# Fitting a nanobody to a clostridial HMA domain

The target is an HMA domain-containing protein from Clostridia, possibly just one domain of it. Its site combines a helical face with neighbouring strands and loops.

Target sequence: MKSVIKIANMKSLADVNSIREAISMNEGVIACQINKEKQEVNVVYDKYFLNEDKLVQCLEDLGYTVL

Starting nanobody sequence: EVQLLESGGGEVQPGGSLRLSCAASGFTFSDYYMSWYRQAPGKQREWVSTIYSDGDIFYAESVKGRFTISRDNAKNTLYLQMSSLRAEDTAVYYCAAGKAEMIGDDPWFIPRKMYWGQGTLVTVKP

Computed backbone of the complex, before any changes:
């Protein structure tokens, strides 16, 4: 399963690192790639363990605005 | 065989300091970014800090200004200098090593390919 999550306030390399670490701590995440310029997080995950809503909630809990 | 071996944990009073070390072997240390994580009893593991082989450093907000991460590539060793310790810093601290995988021109992070240490306990007395 793959999701592309767009984040309005991902601006710095520190944001990229924080988002990657937060996504990676979720069980079921297989791979993660972040495009800072497009403000996009690409996540490949096992739909048996995880869904996009949980990933979005994880990011919003950190103060990021998901579009 | 890959090994990450943490040391330096112990008991400390609030406001005190500790220095953690992580000795690495079995892989090319300079190819990997190195991280500290921590897990308090009954809580999920949380990210603390990361240092890349090029020297870029990042901290979680909760430790910024109090903790300093460093690495010695010649000694294959990662360090965490902790100061101004608080009760909420009580946790098992884990050393971790990661490496981006290139798929086409894009660097992908693959969590299951991370190496992990066994942890060292830090207790900040109430």
């Amino acid at each position: 399963m793959k999701s592309v999550i767009k984040i309005a306030n991902m601006k710095s390399l520190a944001d990229v690192n924080s988002i990657r670490e937060a996504i990676s701590m979720n069980e079921g995440v297989i791979a993660c790639q972040i495009n800072k310029e497009k403000q996009e997080v690409n996540v490949v995950y096992d739909k048996y363990f995880l869904n996009e809503d949980k990933l979005v909630q994880c990011l919003e809990d950190l103060g990021y605005t998901v579009l | 065989e890959v090994q990450l071996l943490e040391s330096g944990g112990g008991e400390v009073q609030p406001g005190g300091s500790l220095r953690l070390s992580c000795a690495a072997s079995g892989f090319t240390f300079s190819d990997y970014y190195m991280s500290w994580y921590r897990q308090a009893p009954g809580k999920q593991r949380e990210w603390v800090s990361t240092i890349y082989s090029d020297g870029d450093i990042f901290y979680a907000e909760s430790v910024k200004g109090r903790f300093t991460i460093s690495r010695d590539n010649a000694k294959n060793t990662l360090y965490l200098q902790m100061s101004s310790l608080r009760a909420e810093d009580t946790a098992v601290y884990y050393c971790a090593a990661g490496k981006a995988e290139m798929i086409g021109d894009d660097p992908w992070f693959i969590p299951r390919k991370m190496y992990w240490g066994q942890g060292t306990l830090v207790t900040v007395k109430p």

Residues are numbered sequentially along each chain, without an antibody numbering scheme. The nanobody's framework and CDR2 meet the target's helix, while CDR3 reaches across to the strands. All structures and outcomes here are computed, and none is measured. Each candidate makes substitutions in the incumbent, the best nanobody so far, and these carry forward only if it ranks better.

## The helix and the adjoining strand

What does F58Y + P111G do to the starting design? It is predicted to weaken binding. The binder's Phe58 originally rests against the target's Leu13, Ala14 and Asn17, and its Pro111 against target Ser24. The candidate cannot be placed reliably, and either the added hydroxyl or the more flexible backbone could be responsible.

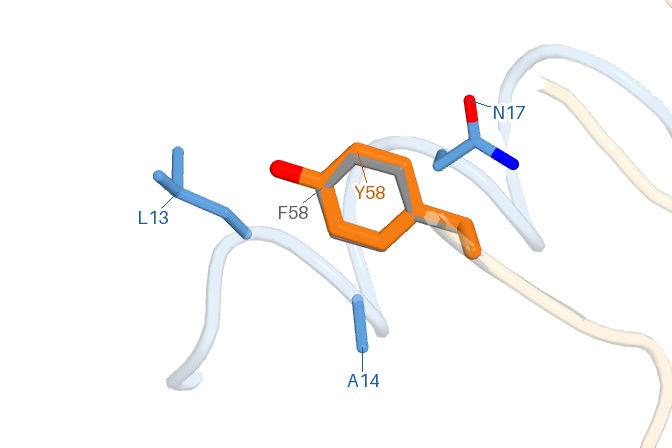
F58Y is overlaid on the earlier pose, with the old side chain gray, the new one orange, and target Leu13, Ala14 and Asn17 blue. The close-ups each come from a single predicted structure, whose polar contacts are dashed; the description keeps to bonds found in a majority of the models.

How about S35N + F109I? This pair ranks worse. In the incumbent, Ser35 only grazes target Glu21, whereas Phe109 lies against target Arg20 and shares a backbone hydrogen bond with target Cys32. Losing the ring seems the likelier cost, but no dependable pose emerges and the two effects are not separated.

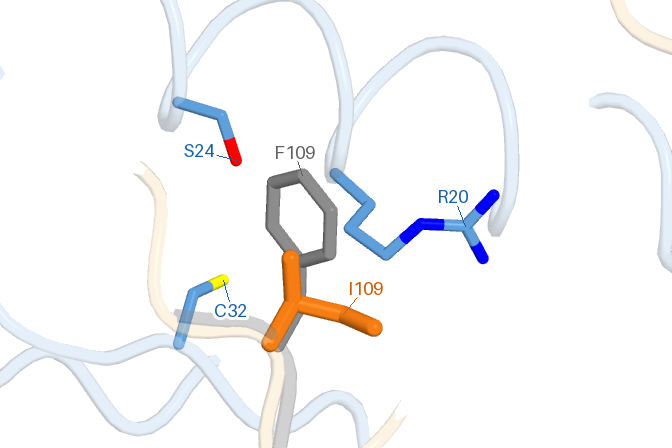
F109I is shown with target Arg20, Ser24 and Cys32.

Where does Y52F + F58N land? It comes out behind in the prediction. The binder's Tyr52 hydrogen-bonds to target Asn17 and Arg20, and phenylalanine lacks the hydroxyl for that job. Asparagine at 58 also removes a ring from the helical face. Either loss could explain why the candidate's placement is uncertain.

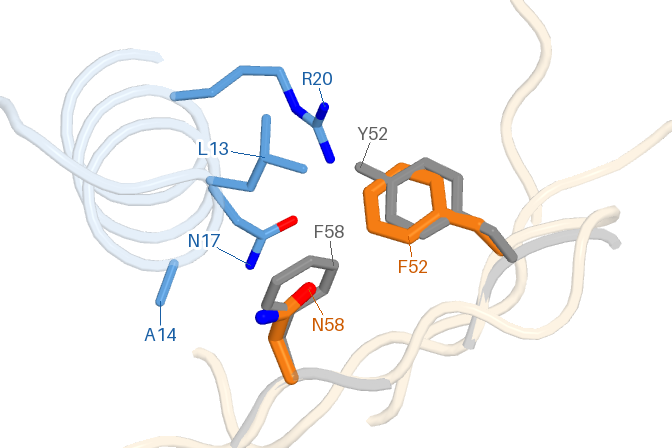
Y52F + F58N is overlaid on the earlier pose beside target Leu13, Ala14, Asn17 and Arg20.

What would you expect from D106Y? The ranking is about the same, so the starting design stays. Aspartate and tyrosine both lean on target Gln33, which suggests that this contact does not depend on a negative charge.

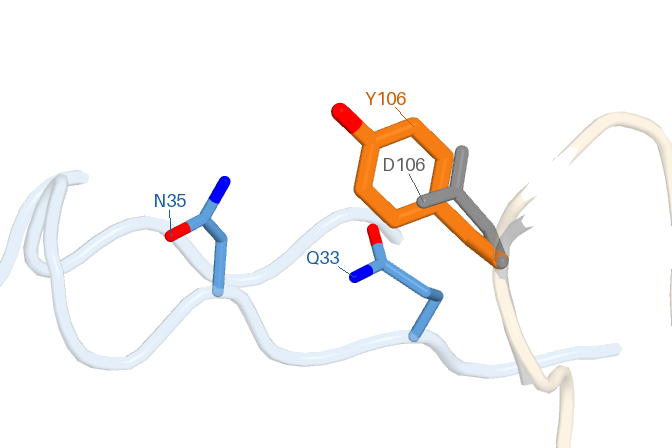
D106Y is shown with target Gln33 and Asn35.

And from Y52T + W108A? The candidate is predicted to bind worse, with no trustworthy pose. The binder's Trp108 spreads over target Ala31, Cys32, Gln33, Asn42 and Val44, a surface that alanine's methyl group could hardly cover. Threonine probably also falls short of Tyr52's hydrogen-bond partners, so the cost cannot be assigned to one position.

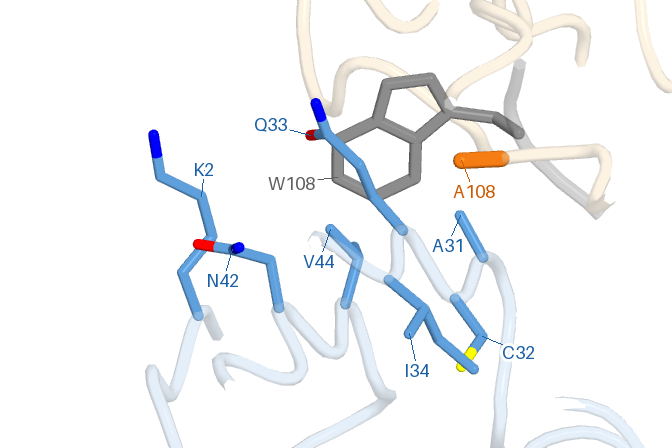
W108A appears among target Lys2, Ala31, Cys32, Gln33, Ile34, Asn42 and Val44.

What happens with F109H alone? It is predicted to impair binding. Histidine keeps a flat ring, but a smaller and more polar one, and the complex is no longer modelled with confidence. The binder's Phe109 presumably offers a better surface to the long side chain of target Arg20.

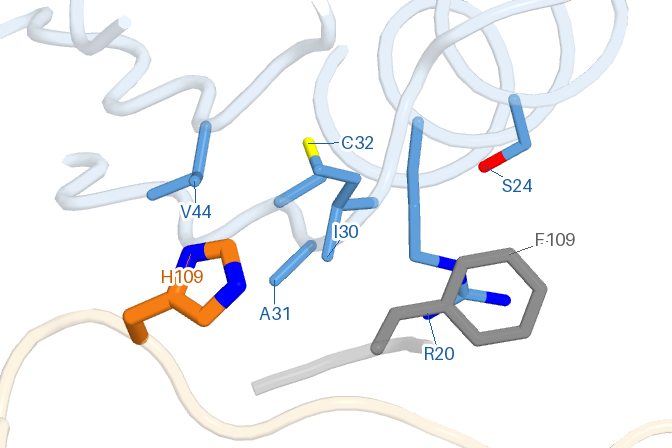
F109H is overlaid on the earlier pose near target Arg20, Ser24, Ile30, Ala31, Cys32 and Val44.

How does T50A + P111T fare? It ranks worse, and its contacts are uncertain. The incumbent's Thr50 brushes target Asn17 and Glu21, while its Pro111 sits against target Ser24. The candidate gives up both a hydroxyl near the helix and a constraint on CDR3, and either might matter.

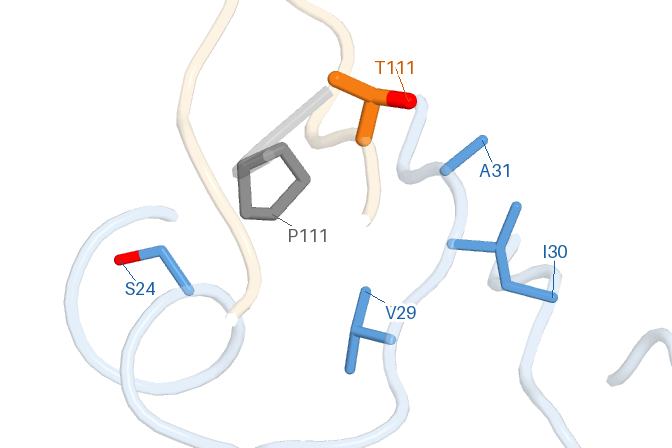
P111T is shown with target Ser24, Val29, Ile30 and Ala31.

## CDR2 and the middle of CDR3

What does D56N do? It is predicted to improve binding, and this candidate becomes the incumbent. Neither aspartate nor asparagine at binder position 56 makes a lasting contact with the target, so contacts do not explain the gain. Removing a negative charge may help indirectly.

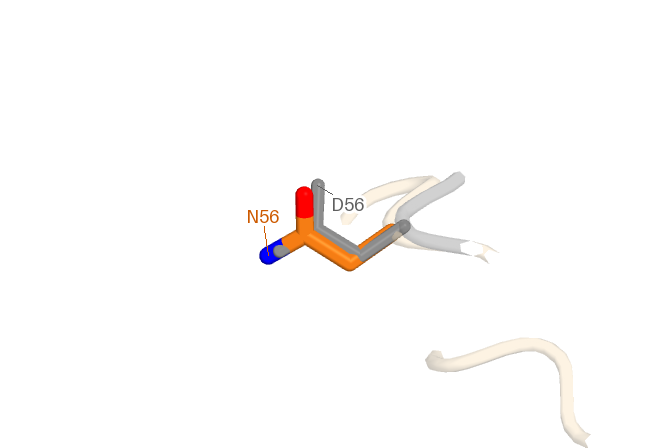
D56N is shown with no target residue close enough to draw.

With Asn56 in place, what follows from W108M + F109L? The candidate ranks far worse and has no reliable pose. The incumbent's Trp108 covers the target's strands, and its Phe109 meets target Arg20 and Ser24 while bonding to the Cys32 backbone. Both replacements are hydrophobic, so greasiness alone appears insufficient for this pair.

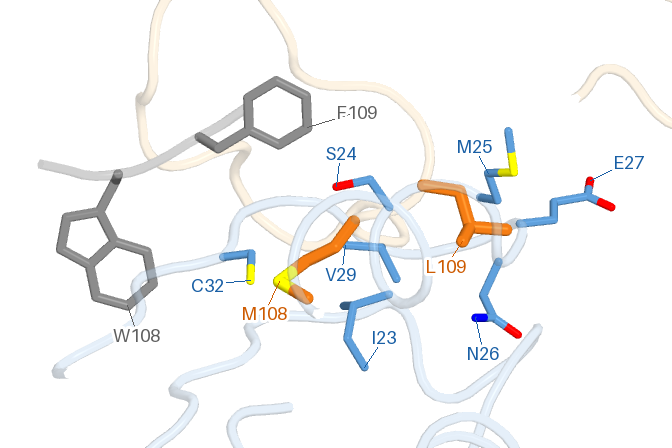
W108M + F109L is overlaid on the earlier pose with target Ile23, Ser24, Met25, Asn26, Glu27, Val29 and Cys32.

What if F109L is made by itself? It too comes out far behind in the prediction, so this substitution suffices for a large loss. Leucine has the backbone atoms to bond with target Cys32, yet no convincing complex forms in the model. The phenyl ring may help seat the loop so that this bond can form.

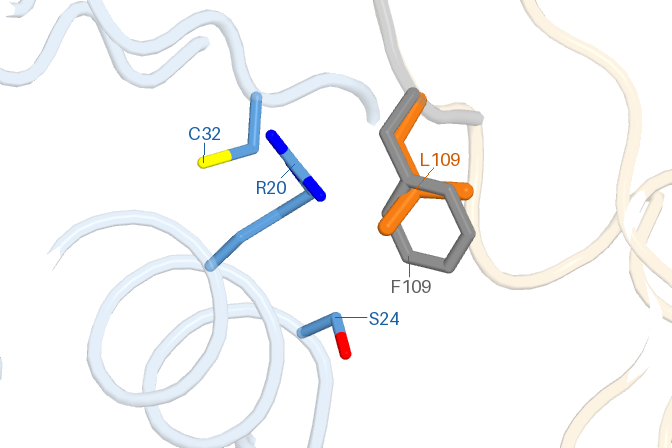
F109L is shown with target Arg20, Ser24 and Cys32.

How would you call Y52E? It finishes roughly level with the incumbent and is not kept. Tyrosine's hydrogen bonds to target Asn17 and Arg20 give way to a salt bridge between the new glutamate and that same arginine. One polar arrangement apparently compensates for the other.

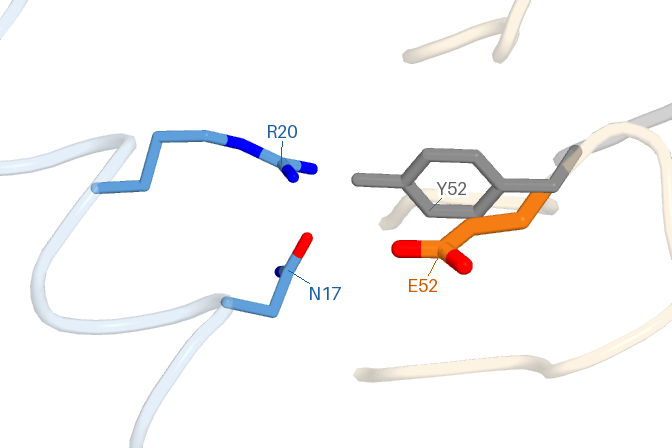
Y52E appears beside target Asn17 and Arg20.

What comes of T50S + I110V? The pair is predicted to weaken binding. Each substitution trims a carbon from a lightly engaged binder residue: Thr50 skims target Asn17 and Glu21, and Ile110 skims target Ile30 and Ala31. Such faint contacts do little to explain why the pose becomes doubtful.

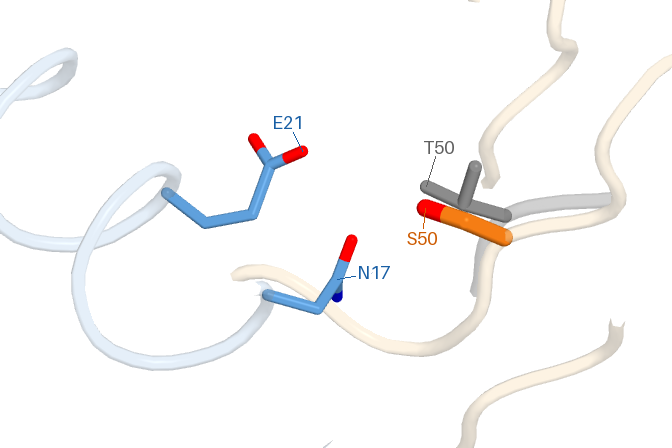
T50S is shown with target Asn17 and Glu21.

And P111H? It is predicted to bind worse, with its placement unresolved. In this incumbent, Pro111 nestles against target Ser24 and Val29. Histidine is bulkier and frees the backbone, so proline's compact shape, its rigidity or both probably suit this spot.

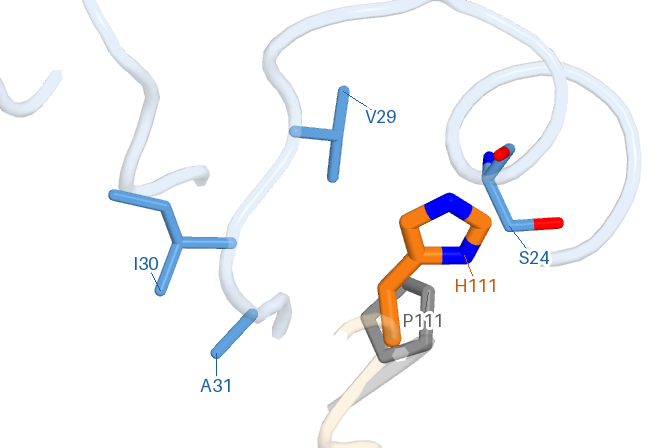
P111H appears beside target Ser24, Val29, Ile30 and Ala31.

## Along CDR3 and across to the helix

Where does D105G + D106Y rank? It comes out ahead in the prediction, and both substitutions join Asn56 in the incumbent. Binder position 105 has no persistent target contact before or after, and position 106 stays against target Gln33. Since D106Y alone made little difference earlier, the gain may come from Gly105 or from the combination, perhaps through loop freedom or reduced negative charge. The contacts cannot settle it.

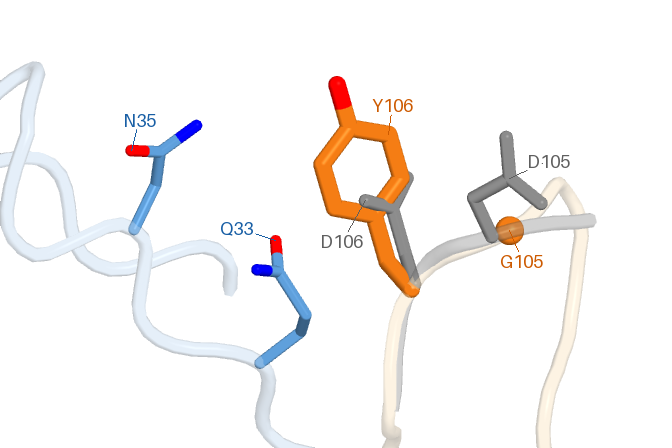
D105G + D106Y is shown with target Gln33 and Asn35.

What does F58I + P111I do to this incumbent? The candidate ranks far worse and cannot be positioned with confidence. Branched side chains replace both the flat ring against target Leu13, Ala14 and Asn17 and the proline against target Ser24. Shape may count for more than hydrophobicity here, though each substitution's share is unknown.

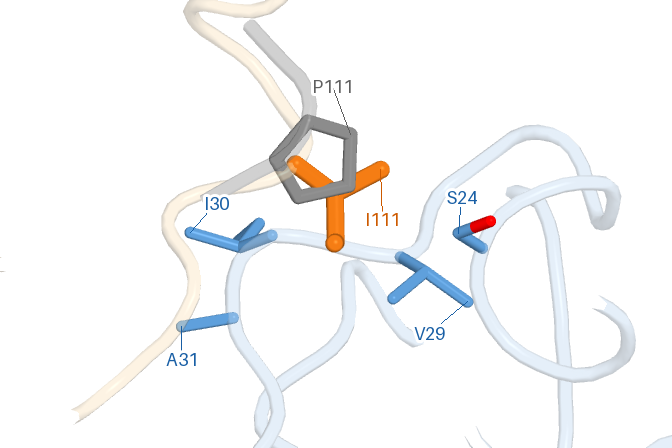
P111I is shown with target Ser24, Val29, Ile30 and Ala31.

How about F58V + P107T? It is predicted to bind far worse, again without a settled pose. Valine has less reach toward the target's helix than phenylalanine. The binder's Pro107 only brushes target Cys32 and Gln33, but it could shape the loop for its neighbour Trp108, so both substitutions remain suspects.

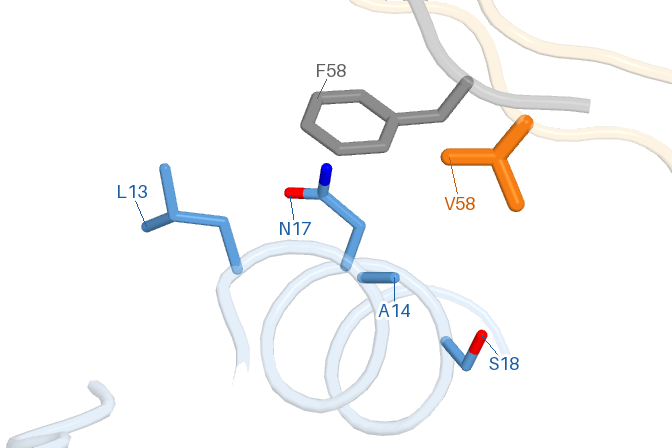
F58V appears beside target Leu13, Ala14, Asn17 and Ser18.

What is the effect of F58H + W108R? It is predicted to impair binding greatly. The binder's ring against the helix becomes more polar, and its broad indole over the strands becomes a flexible, charged chain. No credible new contacts can be read, but poorer packing at either patch is plausible.

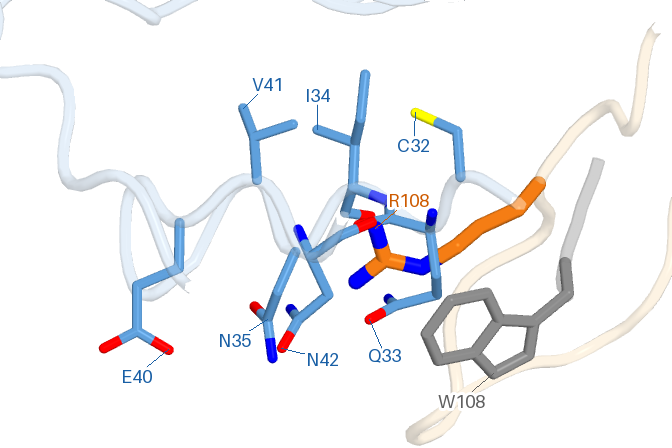
W108R is overlaid on the earlier pose with target Cys32, Gln33, Ile34, Asn35, Glu40, Val41 and Asn42.

Which way does Y106T + R112W go? It comes out behind in the prediction. Threonine keeps the contact with target Gln33, and tryptophan reaches target Ile30, where arginine had no stable partner. The binder's Ile110 also settles against target Ala31. These contacts do not account for the loss, and they show that touching more of the target need not raise a ranking.

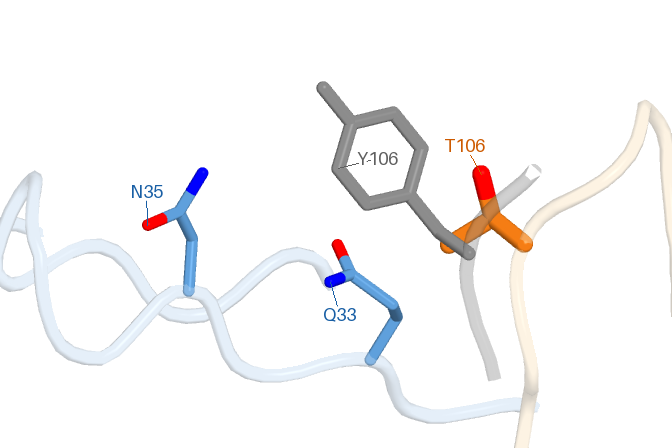
Y106T is shown with target Gln33 and Asn35.

What do you make of I110F + M114R? It is predicted to bind far better and becomes the incumbent. The binder's Phe110 presses against target Ala31, where isoleucine only grazed Ile30 and Ala31. Its Arg114 lightly meets target Glu21 and Ser24, whereas methionine had no regular contact. Nearby, binder Pro111 gains target Val29, and binder Arg112 gains target Gly28. The larger ring may seat the loop more snugly, and the positive charge may complement the glutamate, but neither substitution is tested alone.

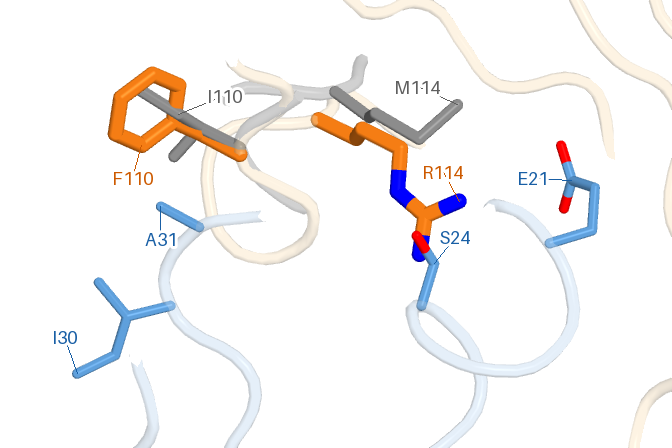
I110F + M114R is shown with target Glu21, Ser24, Ile30 and Ala31.

## The whole interface

The best design overall carries D56N + D105G + D106Y + I110F + M114R. It ranks far better than the start, and its interface is predicted with confidence.

Final nanobody sequence: EVQLLESGGGEVQPGGSLRLSCAASGFTFSDYYMSWYRQAPGKQREWVSTIYSDGNIFYAESVKGRFTISRDNAKNTLYLQMSSLRAEDTAVYYCAAGKAEMIGGYPWFFPRKRYWGQGTLVTVKP

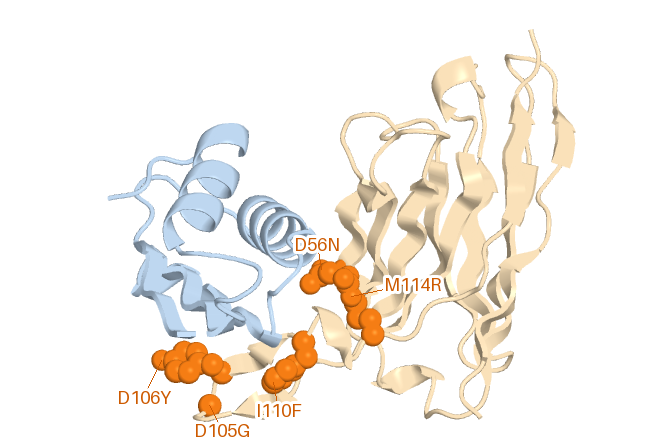
The final complex has the target in pale blue, the binder in pale orange, and side chains that differ from the start as orange spheres.

So what does this target want? Along its helix, the predictions favor aromatic surfaces mixed with polar partners. The binder's Phe58 covers target Leu13, Ala14 and Asn17, and its Tyr37 and Thr50 hydrogen-bond to target Glu21. Binder Trp47 lies alongside, though neither it nor Tyr37 is varied. Binder position 52 does about equally well with tyrosine or glutamate, both of which engage target Arg20.

In CDR3, the predictions favor a broad Trp108 over the strands, Phe109 against target Arg20 with its backbone bonded to Cys32, and a compact Pro111 at target Ser24. Gains come around this core, from Asn56 in CDR2, Gly105 with Tyr106, and Phe110 with Arg114. Each of those steps makes the binder's net charge more positive, although charge is not established as the cause.

The predictions most directly discourage leucine or histidine at binder position 109 and histidine at 111. Every candidate that replaces Thr50, Phe58 or Trp108 also falls behind, always alongside another substitution, so these residues are best kept while the edges of the interface are explored.